The starting design was an antibody Fv directed at a DUF1499 domain-containing protein from Bacillales. Its heavy chain lay against the target's strands, while its light chain reached toward the neighbouring loops. All structures and binding effects described here were inferred by computation, not observed.

Target sequence: MLSPCPNSPNCVSTMSSPEDKRHYMEPIYYSGHPEKAKSTVRRILGQQKHAEIIHEDENYITTIFTTPLLRFKDDVVFYFGSPGHVHFRSASRIGKGDMGKNKNRMKEITAQFYDQINE

Starting design: VH: QVQLVQSGAEVKKPGASVKVSCKASGYTFTSYDLHWVRQAPGQGLEWMGYIQARSGGTNYHQNFKDRVTMTRDTSISTAYMELSRLRSDDTAVYYCARNKLIDEFHRIFDPWGQGTTVTVSS VL: DIVMSQSPSSLSASVGDRVTITCKSSQSLLSGMYGKNYLAWYQQKPGKSPKLLIYWADTLESGVPDRFSGSGSGTDFTLTISSLQPEDFATYYCQQDLDGFTFGQGTKLEIK

In silico complex, binder last:
Amino acid sequence: MLSPCPNSPNCVSTMSSPEDKRHYMEPIYYSGHPEKAKSTVRRILGQQKHAEIIHEDENYITTIFTTPLLRFKDDVVFYFGSPGHVHFRSASRIGKGDMGKNKNRMKEITAQFYDQINE
Amino acid sequence: QVQLVQSGAEVKKPGASVKVSCKASGYTFTSYDLHWVRQAPGQGLEWMGYIQARSGGTNYHQNFKDRVTMTRDTSISTAYMELSRLRSDDTAVYYCARNKLIDEFHRIFDPWGQGTTVTVSS
Amino acid sequence: DIVMSQSPSSLSASVGDRVTITCKSSQSLLSGMYGKNYLAWYQQKPGKSPKLLIYWADTLESGVPDRFSGSGSGTDFTLTISSLQPEDFATYYCQQDLDGFTFGQGTKLEIK
Repeated sequence: MLSPCPNSPNCVSTMSSPEDKRHYMEPIYYSGHPEKAKSTVRRILGQQKHAEIIHEDENYITTIFTTPLLRFKDDVVFYFGSPGHVHFRSASRIGKGDMGKNKNRMKEITAQFYDQINE
Repeated sequence: QVQLVQSGAEVKKPGASVKVSCKASGYTFTSYDLHWVRQAPGQGLEWMGYIQARSGGTNYHQNFKDRVTMTRDTSISTAYMELSRLRSDDTAVYYCARNKLIDEFHRIFDPWGQGTTVTVSS
Repeated sequence: DIVMSQSPSSLSASVGDRVTITCKSSQSLLSGMYGKNYLAWYQQKPGKSPKLLIYWADTLESGVPDRFSGSGSGTDFTLTISSLQPEDFATYYCQQDLDGFTFGQGTKLEIK
């Protein structure tokens, strides 16, 4: 299971409290088997020039994104062990705030997921 | 138990190539990256690069990218490192190592293969 | 690349001694978000492959004797052996994984 965000502005998580507006994002909802959701996320990540999958097992895909200019590392983890939901956490390892980039990344991935899930 | 077993020692002439194998057992091969690290006689550890076991994607250190090729065969849980245009200063022990993930995205090497000695001499 | 510098390059010590080895990185390895340092320590005995001792700078790997400990944060890290045993004579390496992978040059610990 994913950890919630610590007290840091550089993180969003579907496992943070919904009352924690800074950190919380809704999971991605889908119908069907978790393997279809997982393969869809894997395909989306493969389309990202700055994403590297560093670990994958039955319920998890673990990814590092590298920012294009400053080469900062963002950790993005997906969890599939709750059917009908793709849970995720996107967090920057270092830096003085993320200017909303973790949230924006996950919004873009969510949109791509809904676009591709029934292909 | 988790284990990495490498191919045996090699003696090569300058200009040749060497291909070292690393067979994994005791874990799901496609879940972890495999790294290659070499150690010249009496010297420290030098990271060469890695291969993603699931995709075959590679990431090579700049010092090796023109001469190294890393591949894998998932059907036999085996990774390979090939170094071409060998020079005498490529004489080293070559290790494969599993890149284990610790829960905060800490990527450490555990376990290591036993090492493969490659000697390059005229 | 993040450069890792170890000190000393070698040292001689007797069984029972307290030994410290230092490692300095060219950049901070501390994640402010996680409160953890992206640093590991390895032990390598002659003719053998490296063995993981410590991860997260201060967390002992399973099966490693508790006479080993790690400390430090940011750019400065220390491996300590509280009472040196005969089997501890080896070369020790630090390694960072915050950005890529780099090792310190090693510290050889020899019997006096």

Numbering is sequential along each chain; binder residues are marked heavy or light, and unmarked residues are the target's. The heavy loops covered Glu52 to Glu56, with CDR-H3 extending to Thr62, Asp75 and Val77. The light loops gathered around Arg93 and formed a salt bridge with Lys73.

The first variant was heavy p.Arg54Ala + heavy p.Leu101Thr + heavy p.Phe105Leu. The arginine had paired with Glu56 near Arg42, the leucine had touched His55 and Thr62, and the phenylalanine had rested on Thr62, Asp75 and Val77. In the model, the substitutions appeared to leave the binder worse at binding than the start. No reliable pose emerged; shrinking three side chains together may have removed too much packing.

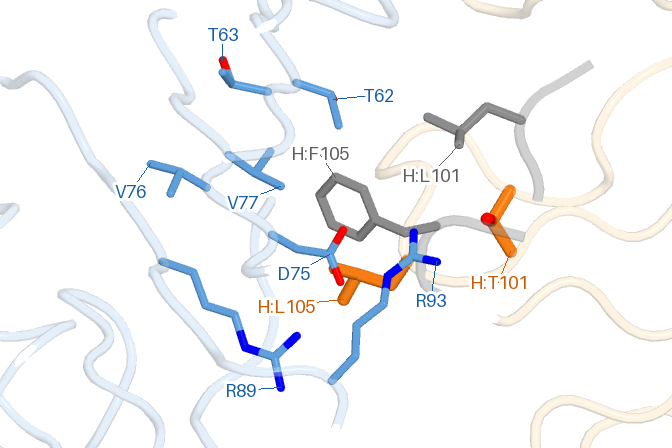
Heavy p.Phe105Leu + heavy p.Leu101Thr near Thr62, Asp75 and Val77, with old side chains gray, new ones orange and target residues blue. Only one of the repeated predictions is pictured each time, with dashes for its possible hydrogen bonds; a bond that most other predictions lack is treated as absent in the text.

Light p.Asp97Pro replaced a CDR-L3 residue that only grazed Arg93. Predicted binding was lower, and the pose was uncertain. Proline may have distorted a loop whose next two residues engaged the target.

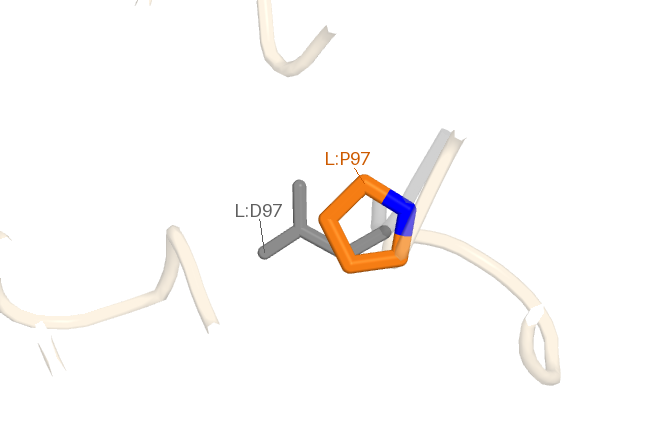
Light p.Asp97Pro, laid onto the earlier pose.

Heavy p.Tyr32Thr removed a CDR-H1 ring that leaned on His55. With it installed, the binder was expected to prove inferior. Its placement was unresolved, but threonine plausibly offered too little surface to stand in for the ring.

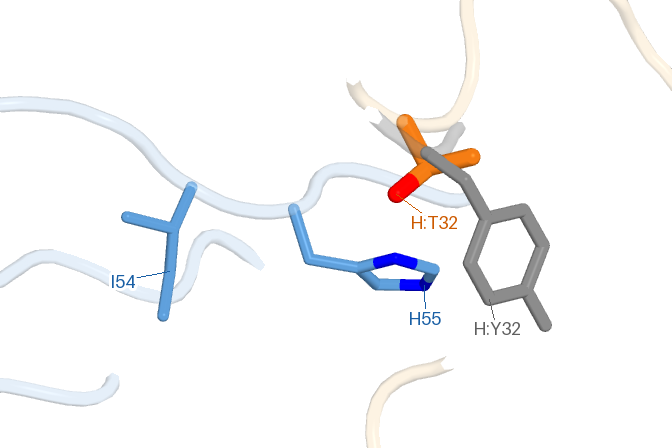
Heavy p.Tyr32Thr beside Ile54 and His55.

Heavy p.Tyr32Phe + light p.Gly32Ser + light p.Tyr38Glu altered that same ring and two CDR-L1 residues, the glycine brushing Arg93 and the tyrosine pressed against it. The modelled binder appeared worse at binding. No dependable contacts could be read, although losing the ring beside Arg93 was one possible cause.

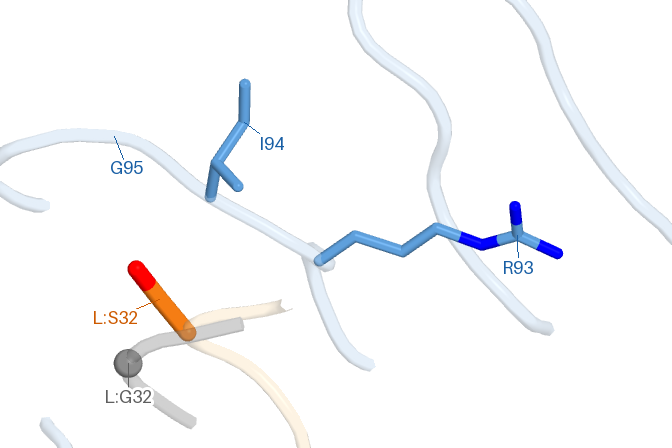
Light p.Gly32Ser on the earlier pose, near Arg93, Ile94 and Gly95.

Next came heavy p.Asn99Arg + heavy p.Phe105Pro + light p.Tyr34Phe. The asparagine had no lasting contact, the phenylalanine supplemented its packing with a backbone hydrogen bond to Arg93, and the tyrosine hydrogen-bonded to Asp75. Computed binding was lower, with no settled pose. Proline or the bulky arginine may have reshaped CDR-H3.

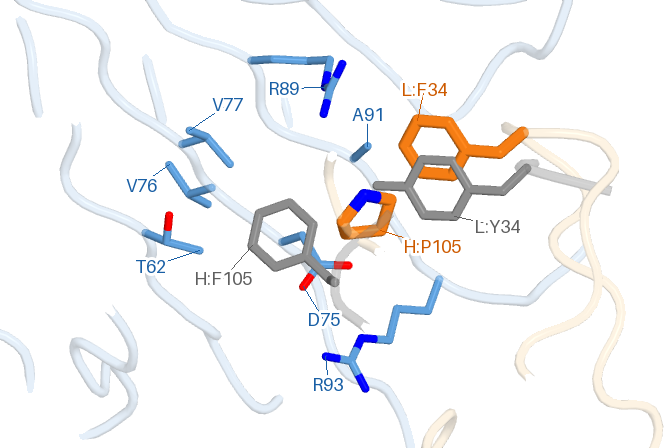
Heavy p.Phe105Pro + light p.Tyr34Phe around Asp75, Val77 and Arg93.

Heavy p.Gln52Trp + heavy p.Leu101Ile changed a glutamine bonded to the Ile53 backbone and the leucine against His55 and Thr62. The result was predicted to be an inferior binder. It could not be placed with confidence, so crowding by tryptophan or the branching of isoleucine remained conjectures.

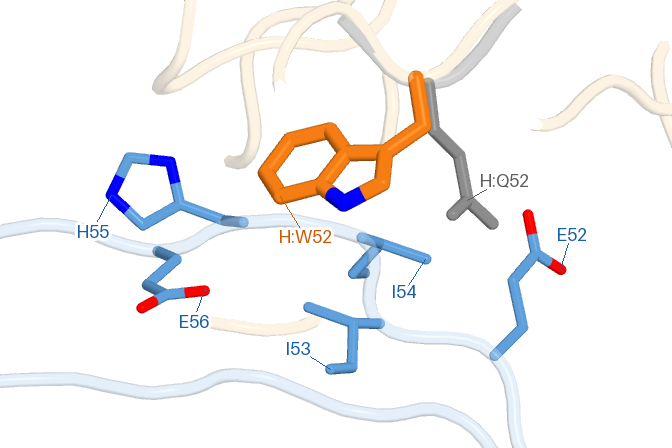
Heavy p.Gln52Trp on the earlier pose, alongside Glu52 to Glu56.

Heavy p.Arg107Asp + light p.Tyr34Phe + light p.Asp99Tyr involved, respectively, a salt bridge to Glu52, the hydrogen bond to Asp75 and the salt bridge to Lys73. In the model, binding appeared worse, and the pose was indeterminate. Giving up two charge pairs while setting an acid near Glu52 was a likely burden.

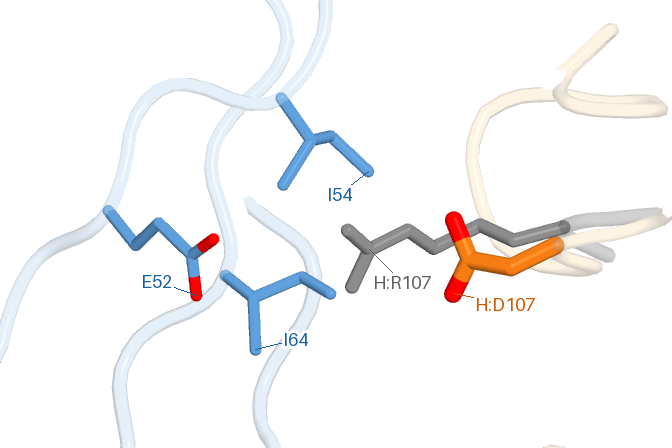
Heavy p.Arg107Asp on the earlier pose, near Glu52, Ile54 and Ile64.

Heavy p.Arg54Lys + heavy p.Leu101Tyr + light p.Asp99Tyr replaced the partners of Glu56, of His55 and Thr62, and of Lys73. Predicted binding was lower. No trustworthy pose was available; the tyrosines may have fitted poorly, and one removed the charge that complemented Lys73.

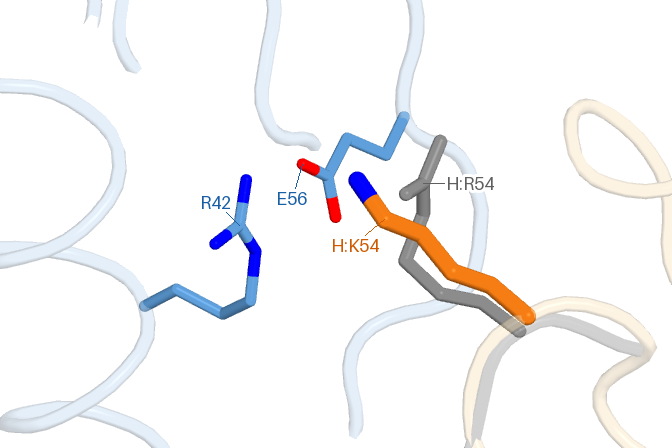
Heavy p.Arg54Lys on the earlier pose, near Arg42 and Glu56.

In heavy p.Arg107Glu + light p.Tyr38Asn + light p.Leu98Ile, the arginine had met Glu52 and Ile54, while the tyrosine ring and leucine backbone had held Arg93. With these installed, the binder was expected to prove inferior, and the start remained the running best. The geometry was unclear, but repulsion from Glu52 and thinner cover for Arg93 could both have contributed.

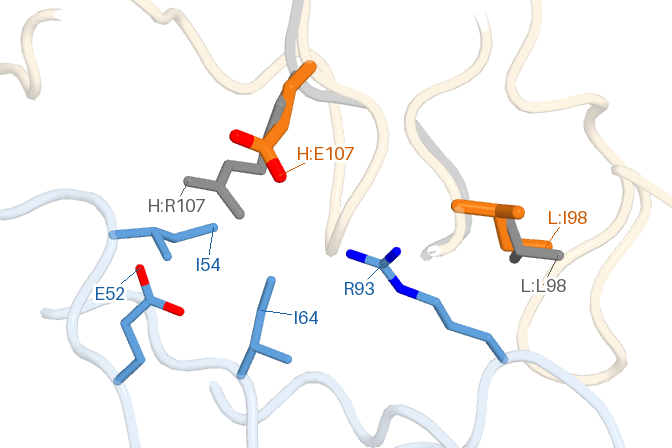
Heavy p.Arg107Glu + light p.Leu98Ile on the earlier pose, near Glu52, Ile54 and Arg93.

Heavy p.Arg54Leu + light p.Leu98Tyr exchanged the arginine that paired with Glu56 close to Arg42, and the leucine whose backbone bonded to Arg93. In the model, the pair appeared to leave the binder far better at binding, and it became the running best. Heavy Leu54 lay against Glu56 and Asp57, while light Tyr98 kept the backbone bond and added packing against Lys73 and Arg93. Elsewhere, heavy Tyr50 gained a hydrogen bond to the Ile53 backbone, heavy Asn59 gained one to Glu52, and heavy Phe105 reached Arg89; CDR-H1 lost contacts with His55 and Glu56. Relief of repulsion from Arg42 and a ring against two long basic side chains were both plausible benefits, but neither substitution was tested alone.

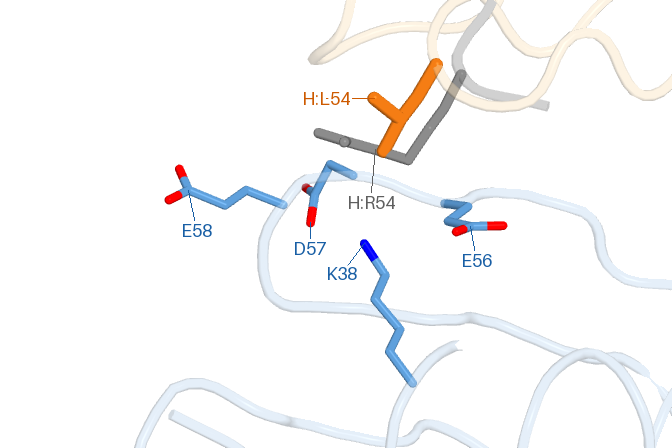
Heavy p.Arg54Leu near Lys38, Glu56 and Asp57, with the old binder laid onto the new pose.

On that background, heavy p.Glu104Thr removed a salt bridge to Arg89. Predicted binding was about steady, and the substitution was not kept. Threonine found no regular partner, and nearby packing rearranged, with heavy Phe105 trading Arg89 for Ile54 and Ile64. Such adjustments may have offset the loss.

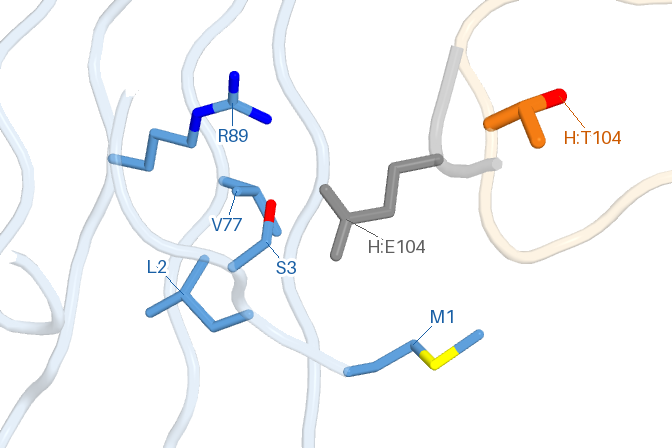
Heavy p.Glu104Thr near Ser3, Val77 and Arg89.

Heavy p.Tyr50Trp replaced a CDR-H2 residue hydrogen-bonded to both Glu52 and the Ile53 backbone. The binder was predicted to prove inferior to the running best. Tryptophan rested on Ile54 but made neither bond, suggesting that the hydroxyl mattered more than extra ring surface.

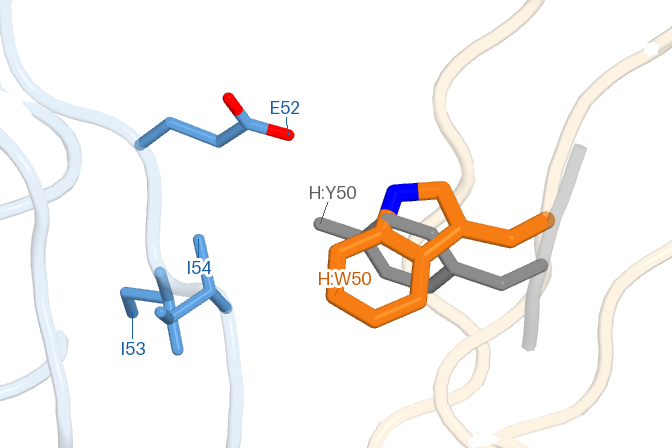
Heavy p.Tyr50Trp beside Glu52, Ile53 and Ile54.

Heavy p.Phe105Gly + light p.Met33Ser + light p.Tyr34Phe followed. The phenylalanine had covered Asp75, Val77 and Arg89; the methionine had touched Pro6, Ser8, Asn10, Ser92 and Arg93; and the tyrosine had bonded to Asp75 and touched Ala91. The modelled binder appeared better at binding and became the running best. Light Ser33 retained the backbone pairing with Arg93 and added hydrogen bonds to Asn10 and the backbones of Ser92, Arg93 and Gly95. Light Phe34 met Pro6 and Ala91, whereas heavy Gly105 hardly reached the target. A small hydroxyl side chain probably suited the exposed loop backbone, although the three contributions could not be separated.

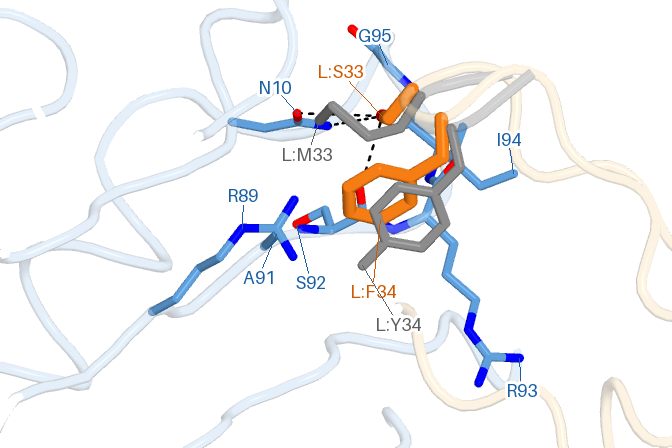
Light p.Met33Ser + light p.Tyr34Phe near Asn10 and Ala91 to Gly95.

Heavy p.Glu104Leu again replaced the acid paired with Arg89. Computed binding was essentially steady, and the running best stood. Leucine made only glancing contacts, but heavy Asp103 took over the salt bridge, perhaps compensating.

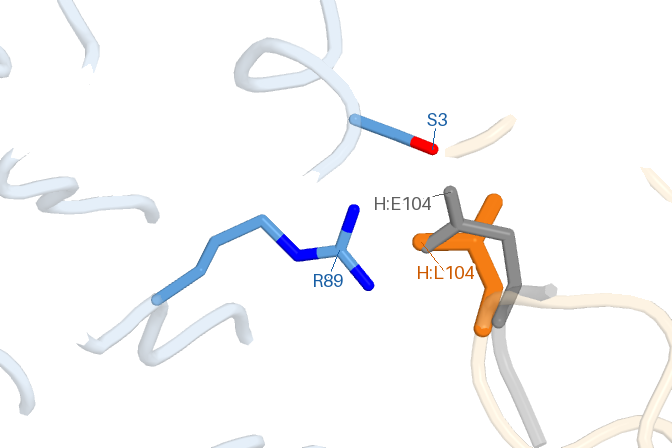
Heavy p.Glu104Leu near Ser3 and Arg89.

Light p.Ser31Glu changed a serine that nestled against Arg93 and hydrogen-bonded to its backbone. With glutamate installed, the binder was expected to prove far inferior. No credible pose remained. Despite its complementary charge, glutamate was probably too long, and it could not donate the hydroxyl's hydrogen bond.

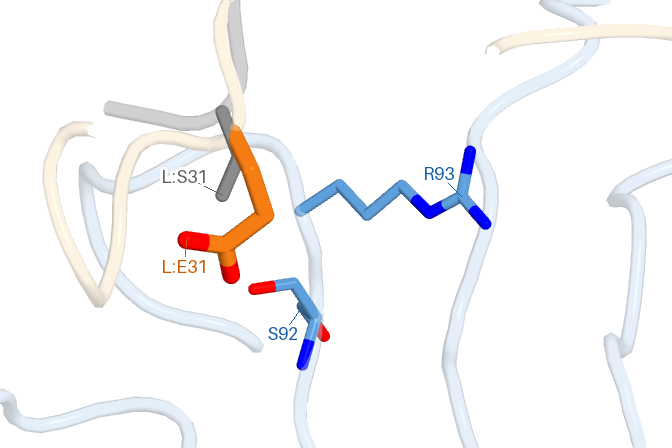
Light p.Ser31Glu beside Ser92 and Arg93.

Heavy p.Gln52Ile replaced the glutamine bonded to the Ile53 backbone. In the model, it appeared to leave the binder better at binding, and it was carried forward. Isoleucine lay against His55 and Glu56, suggesting that compact nonpolar packing was worth more here than a flexible amide's hydrogen bond.

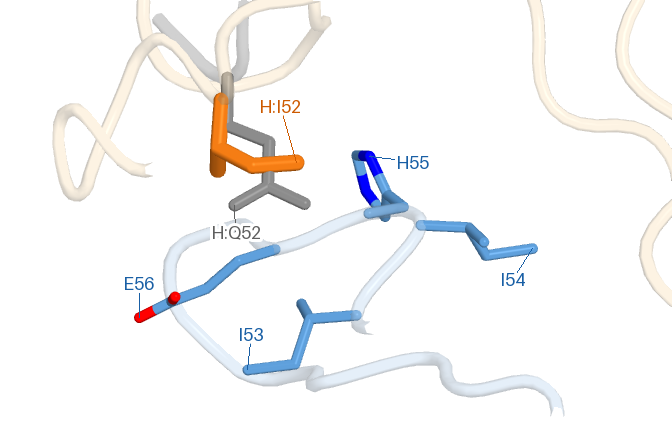
Heavy p.Gln52Ile alongside Ile53 to Glu56.

In heavy p.Tyr50Leu + light p.Tyr38Glu + light p.Asp99Thr, the heavy tyrosine had engaged Glu52 to Ile54, the light tyrosine had held Arg93, and the aspartate had bridged Arg71 and Lys73. Predicted binding was far lower. The pose shifted, leucine and threonine scarcely met the target, glutamate found no stable partner, and light Ser31 let go of Arg93. Weakening three anchors together probably outweighed the new contacts near the target's N terminus.

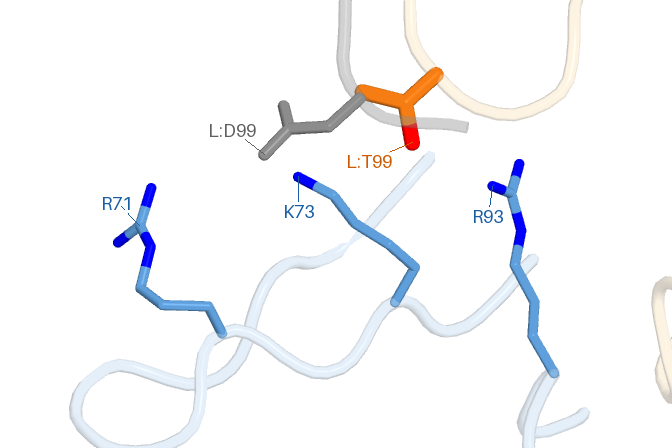
Light p.Asp99Thr near Arg71, Lys73 and Arg93.

The best design overall carried heavy p.Gln52Ile + heavy p.Arg54Leu + heavy p.Phe105Gly + light p.Met33Ser + light p.Tyr34Phe + light p.Leu98Tyr. It was predicted to bind far better than the start, through a confidently modelled interface.

Final design: VH: QVQLVQSGAEVKKPGASVKVSCKASGYTFTSYDLHWVRQAPGQGLEWMGYIIALSGGTNYHQNFKDRVTMTRDTSISTAYMELSRLRSDDTAVYYCARNKLIDEGHRIFDPWGQGTTVTVSS VL: DIVMSQSPSSLSASVGDRVTITCKSSQSLLSGSFGKNYLAWYQQKPGKSPKLLIYWADTLESGVPDRFSGSGSGTDFTLTISSLQPEDFATYYCQQDYDGFTFGQGTKLEIK

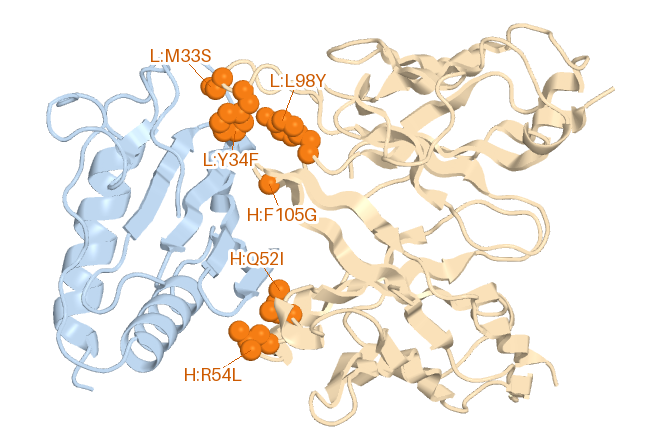
The final complex, with the target pale blue, the binder pale orange and side chains that differ from the start as orange spheres.

The predictions favored a binder that enclosed Arg93 and its loop, with small hydrogen-bond donors at light 31 and 33, aromatic rings at light 34, 38 and 98, and an acid at light 99 for nearby Arg71 and Lys73. Along Glu52 to Asp57, they favored a tyrosine hydroxyl at heavy 50 and medium-sized aliphatic side chains at heavy 52 and 54, with heavy Leu101 and heavy Arg107 retained for packing. Heavy 104 tolerated losing its charge, and the ring at heavy 105 was dispensable in one combination.

They disfavored glutamate at light 31, tryptophan at heavy 50 and, in the starting design, proline at light 97 and threonine at heavy 32. Acids at heavy 107 or light 38 and loss of light Asp99 also accompanied poorer predicted binding. Those last warnings, like the preferences at heavy 54 and light 33, 34 and 98, rested on combined substitutions and were less certain.